Researcher: The binder covers a patch of the target made of helices, short strands and loops, where hydrophobic side chains lie among polar and charged ones. The target is a 2-oxoacid dehydrogenase acyltransferase catalytic domain-containing protein from Eubacteriales, and the binder is a 64-residue minibinder.

Target sequence: MEIKVKGMRKIISQRMSESWHTSPRVVFTLSVDMTKVQAYLERVNEGVNDKLQKVTLNHVLMKVCAEAMKEYEYVNGSIDDENIILHETINIGLAVAVENGLIVPNVKDIGSKDIKTIAAECNNVVARARENKITMDDITGGTFTISNLGMMGIESFSPIINQPEAAILGVNKITPTPVVIGGEIAVRPMMNLNLVADHRIMDGAYAAGYLRRVKDLLETTE

Starting binder: QFKFDIELIKHLNESEIEQVLIILLNMPDSITEEEFQELYKLIEGKSSSEEKRQYLIRVAEKRQ

Modeller: Every structure here is a model of the two proteins together, and every outcome is predicted from such models, not measured. Each round makes a mutation in the binder and compares it with the running best, initially the starting design.

Researcher: We begin with Gln19 to Met. In the binder's second helix, Gln19 rests against target Ile103, Val104 and Ile139 and hydrogen-bonds to the Val104 backbone. What happens?

Modeller: The mutation is predicted to be severely damaging, so the starting design stays. The model cannot place this binder with confidence, leaving no new contacts to interpret. Methionine lacks glutamine's amide, so losing the hydrogen bond is a possible cause.

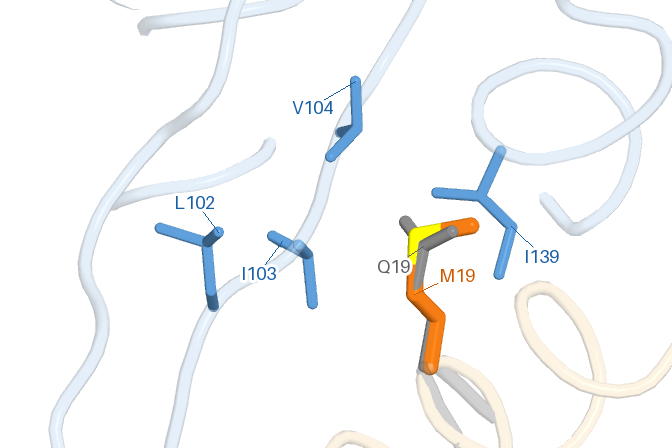
Gln19 to Met near target Ile103, Val104 and Ile139, with the old side chain gray, the new one orange and target residues blue. In every panel, a dashed line is a polar contact in that particular model; some don't hold up in repeat predictions, and the text doesn't count them.

Researcher: What about Leu12 to Met? This loop residue only grazes target Met136 and Thr140.

Modeller: The calculation favors it, and it becomes the running best. Met12 settles against target Met136, probably because its longer, flexible side chain reaches a surface that branched leucine could not. Nearby, binder Asp5 gains contact with Met136 while binder Phe4 loses it.

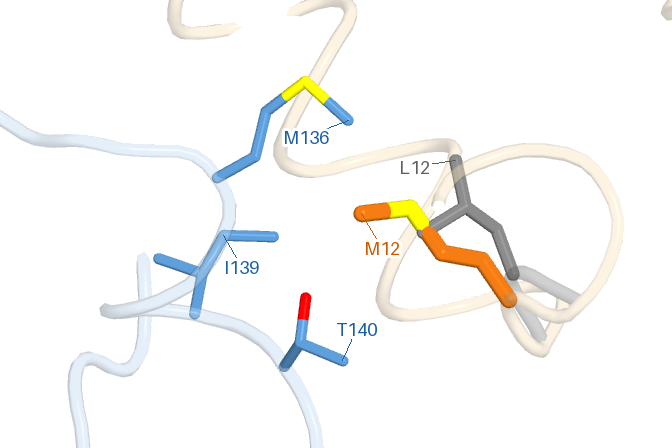
Leu12 to Met beside target Met136, Ile139 and Thr140.

Researcher: Next is Asn26 to Gly, at the end of the second helix. The asparagine lies against target Glu99 and hydrogen-bonds to its backbone and to target Asn100.

Modeller: This is computed to be favorable, and Gly26 joins Met12 in the running best. Glycine gives up those bonds and merely brushes target Met8 and Asn100, but binder Ile22 gains contact with target Met8 and Ile11. Removing the side chain may let the helix seat better. Exposed hydrogen bonds often contribute little, since water can supply them too.

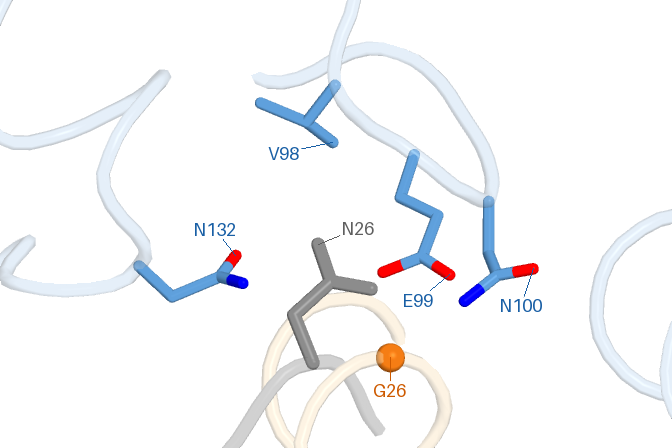
Asn26 to Gly near target Glu99, Asn100 and Asn132.

Researcher: At the other end of that helix, Ser15 hydrogen-bonds to target Asn162. How does Ser15 to Asn fare?

Modeller: It is predicted to be tolerated, with no clear gain, so serine stays. Asn15 keeps the bond and adds others to target Arg15 and the backbone of target Gln163. Their benefit may be offset by the cost of shedding water and immobilizing a larger side chain.

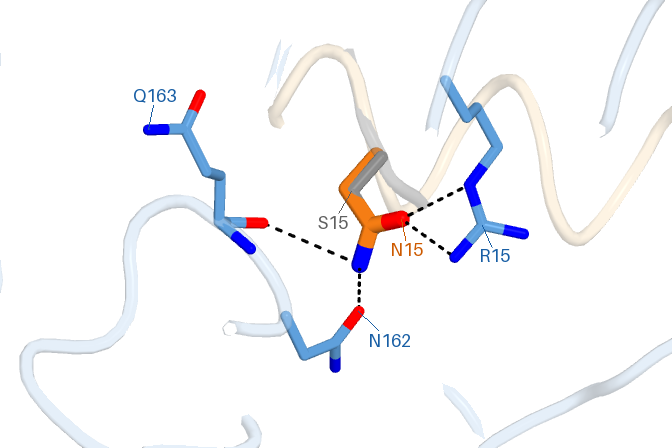
Ser15 to Asn with target Arg15, Asn162 and Gln163.

Researcher: And Glu44 to Asp, in the third helix? Glu44 forms a salt bridge with target Lys10, and its backbone hydrogen-bonds to the same residue.

Modeller: The calculation finds little difference, and the running best keeps glutamate. The shorter aspartate retains the backbone bond but loses the salt bridge, which suggests that this charge pair contributes little.

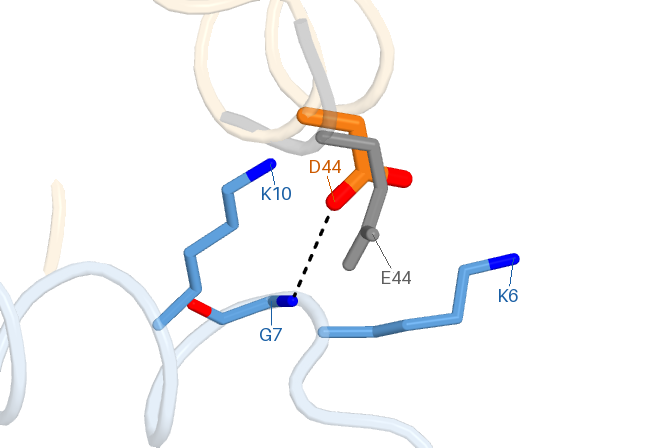
Glu44 to Asp near target Lys6, Gly7 and Lys10.

Researcher: Then comes Glu18 to Leu, in the second helix. Glu18 began with a salt bridge to target Arg15, but in the running best it only skims Arg15 and target Ile11.

Modeller: Leucine is predicted to be highly advantageous and is carried forward. It nestles against both residues. Arginine has a hydrocarbon stem beneath its charged tip, so together with Ile11 it probably offers a better surface for leucine than for a poorly paired carboxylate. Binder Met12, Glu16 and Leu21 also gain contact with target Thr140, Ile139 and Met8, respectively.

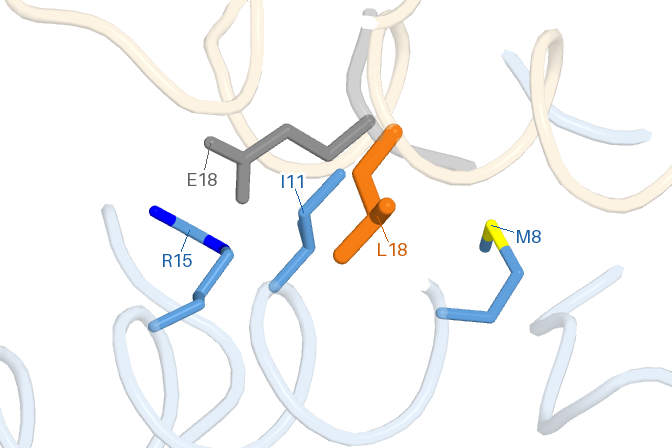
Glu18 to Leu beside target Met8, Ile11 and Arg15.

Researcher: Glu33, in the third helix, has no lasting contact with the target. What does Glu33 to Asp do?

Modeller: It is computed to be neutral and is not kept. Aspartate makes no lasting contact either, and it preserves the charge, so the target probably sees little change.

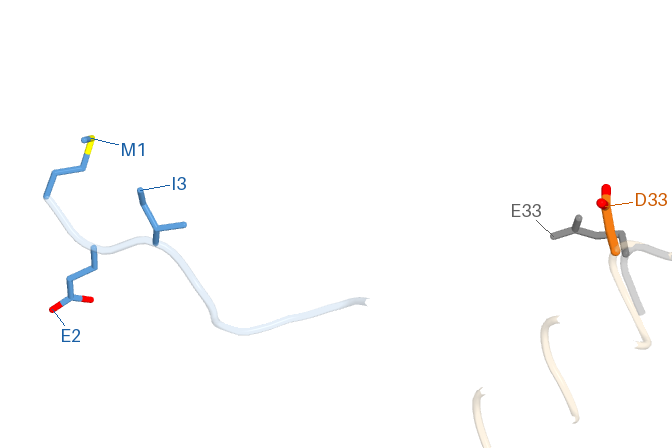
Glu33 to Asp with target Met1, Glu2 and Ile3.

Researcher: Farther along that helix is Tyr40 to Leu. Tyrosine lies on target Gly7 and Ile11 and hydrogen-bonds to the Gly7 backbone.

Modeller: The calculation disfavors this mutation, so tyrosine remains. Leu40 has no stable contact with the target. Glycine leaves a stretch of the target's helix uncovered, which plausibly suits a flat ring with a hydroxyl. Leucine has neither that reach nor a hydrogen-bonding group.

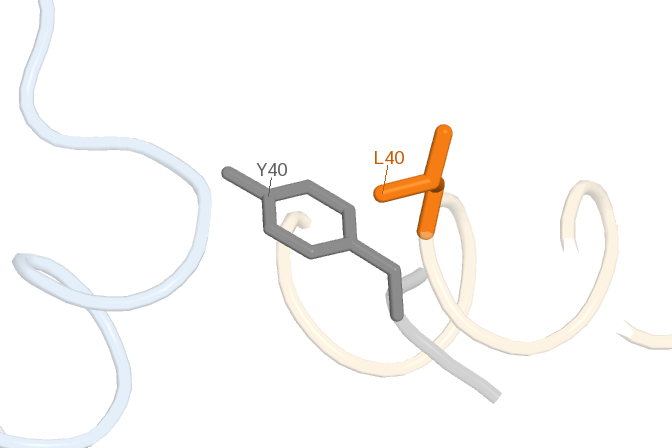
Tyr40 to Leu, with the old binder laid onto the new pose and no target residue close enough to draw.

Researcher: How about Phe2 to Arg? Phe2 sits in the binder's opening loop, against target Thr135 and Met136.

Modeller: That is computed to be strongly unfavorable, and the running best is unchanged. Arg2 finds no steady partner. Binder Phe4 and Val20 now touch target Met136, but apparently cannot make up for the ring, and binder Glu14 comes near the like-charged target Glu18. The likely lesson is that Met136 prefers a nonpolar cover.

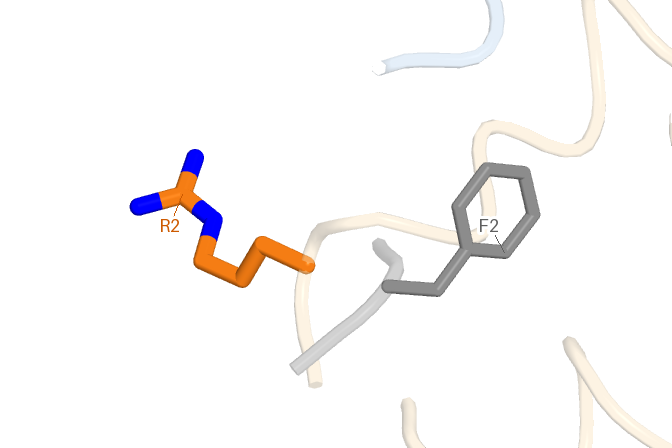
Phe2 to Arg, with the old binder laid onto the new pose and no target residue near enough to show.

Researcher: Now Gln37 to Asn, at a third-helix position with no persistent target contact.

Modeller: The prediction is essentially unchanged, and glutamine is retained. Asparagine also stays clear of the target, so shortening this amide probably leaves the interface alone.

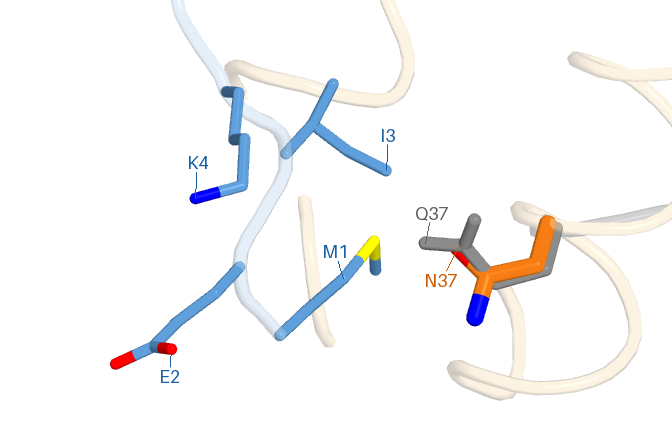
Gln37 to Asn with target Met1, Glu2, Ile3 and Lys4.

Researcher: What of Glu33 to Phe, where the glutamate still has no steady partner on the target?

Modeller: It is predicted to be damaging, and Glu33 stays. Phenylalanine gains no lasting contact, so the position's own contacts do not explain the result. Elsewhere, binder Glu16 and Leu21 lose touch with target Ile139 and Met8, but those losses recur with unrelated mutations and say little about the cause.

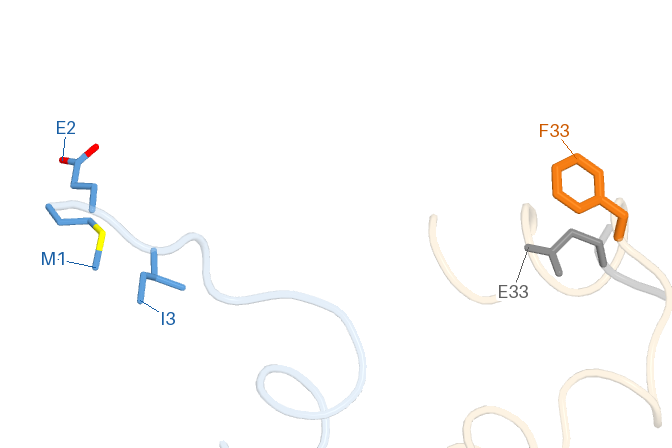
Glu33 to Phe with target Met1, Glu2 and Ile3.

Researcher: Back in the second helix, Ile22 fits against target Met8, Asn100, Gly101 and Ile103. What follows from Ile22 to Arg?

Modeller: The calculation heavily disfavors it, so isoleucine is kept. Arg22 still touches Met8, and it reaches target Leu102 and hydrogen-bonds to its backbone, but it leaves Asn100, Gly101 and Ile103. The new bond probably cannot pay for the lost fit and for putting a charge among nonpolar side chains.

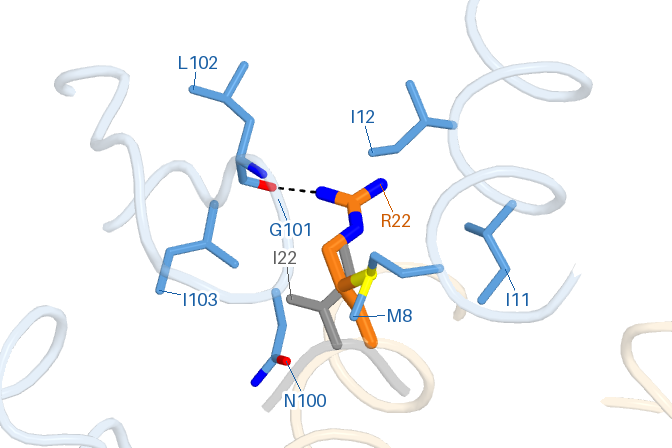
Ile22 to Arg among target Met8, Asn100, Gly101, Leu102 and Ile103.

Researcher: Its neighbor Ile23 leans on target Ile134 and Ile139. How does Ile23 to Val compare?

Modeller: Valine is computed to be unfavorable and is not adopted. It keeps Ile134 and picks up target Ile103 but loses Ile139, as does binder Gln19. Being a carbon shorter, it probably fills this cluster of isoleucines less completely.

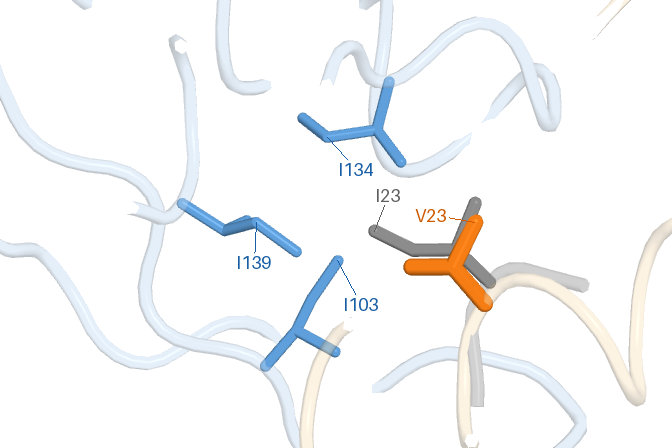
Ile23 to Val beside target Ile103, Ile134 and Ile139.

Researcher: Gln19 to Met comes up again, now alongside Met12, Leu18 and Gly26. The glutamine still touches target Ile103, Val104 and Ile139 and bonds to the Val104 backbone.

Modeller: It is again predicted to be damaging, though by a smaller margin, and Gln19 stays. This time the contacts can be read: methionine touches the same residues but makes no hydrogen bond. That points to the amide as the valuable part, since covering a backbone polar group without pairing it is costly.

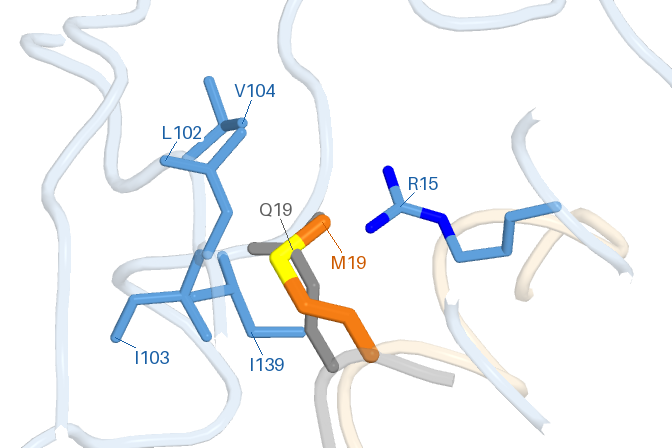
Gln19 to Met with target Arg15, Ile103, Val104 and Ile139.

Researcher: And Ile22 to Met, in place of the isoleucine seated on target Met8, Asn100, Gly101 and Ile103?

Modeller: This is disfavored by the calculation, and the running best holds. Met22 touches target Met8, Ile11 and Leu102 but, like arginine, leaves Asn100, Gly101 and Ile103. Hydrophobicity alone therefore seems insufficient. The site appears to suit a compact, branched shape, with a charge adding a further penalty.

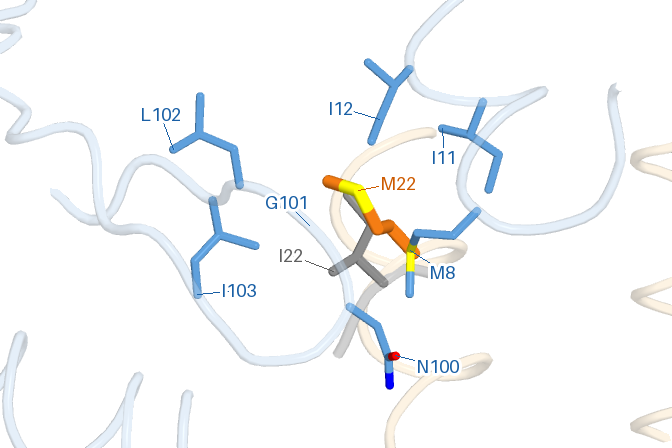
Ile22 to Met among target Met8, Ile11, Asn100, Gly101, Leu102 and Ile103.

Researcher: What about Gln19 to His? Again the glutamine starts against target Ile103, Val104 and Ile139, with its bond to the Val104 backbone.

Modeller: Histidine is computed to be very unfavorable, so glutamine remains. The ring touches the same residues, yet the bond is missing. Although histidine can form hydrogen bonds, its rigid ring probably cannot put a nitrogen where glutamine's flexible arm does.

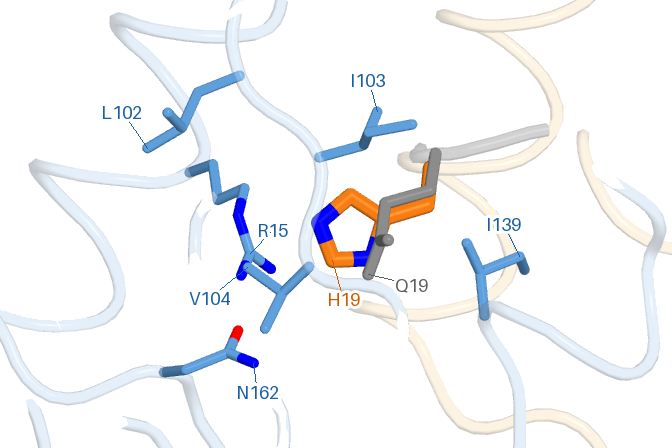
Gln19 to His with target Ile103, Val104, Ile139 and Asn162.

Researcher: Which design comes out best overall?

Modeller: The one combining Leu12 to Met, Asn26 to Gly and Glu18 to Leu. It is strongly favored over the starting design, and its interface is modelled with confidence.

Final binder: QFKFDIELIKHMNESEILQVLIILLGMPDSITEEEFQELYKLIEGKSSSEEKRQYLIRVAEKRQ

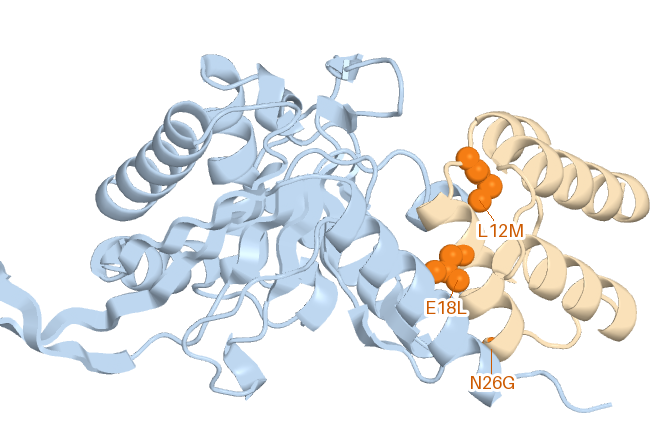
The whole final complex, with the target pale blue, the binder pale orange and the side chains that differ from the start as orange spheres.

Researcher: So what does this target want from a binder?

Modeller: The predictions favor a closely fitted hydrophobic face around a precisely placed amide. On the binder's second helix, that means Gln19 bonding to the backbone of target Val104, nonpolar Leu18 against target Ile11 and Arg15, branched Ile22 between target Met8 and Ile103, and Ile23 reaching target Ile134 and Ile139, with tiny Gly26 at the helix end. On the flanks, they favor binder Phe2 and Met12 over target Met136, and the ring and hydroxyl of binder Tyr40 at target Gly7.

Conservative polar swaps at binder positions 15, 33, 37 and 44 make little predicted difference, so extra hydrogen bonds or salt bridges are no guarantee of a gain. The predictions argue against replacing the Gln19 amide, putting arginine at binder position 2 or 22, lengthening Ile22, shrinking Ile23 or Tyr40, and adding an aromatic ring at binder position 33, where it finds no partner.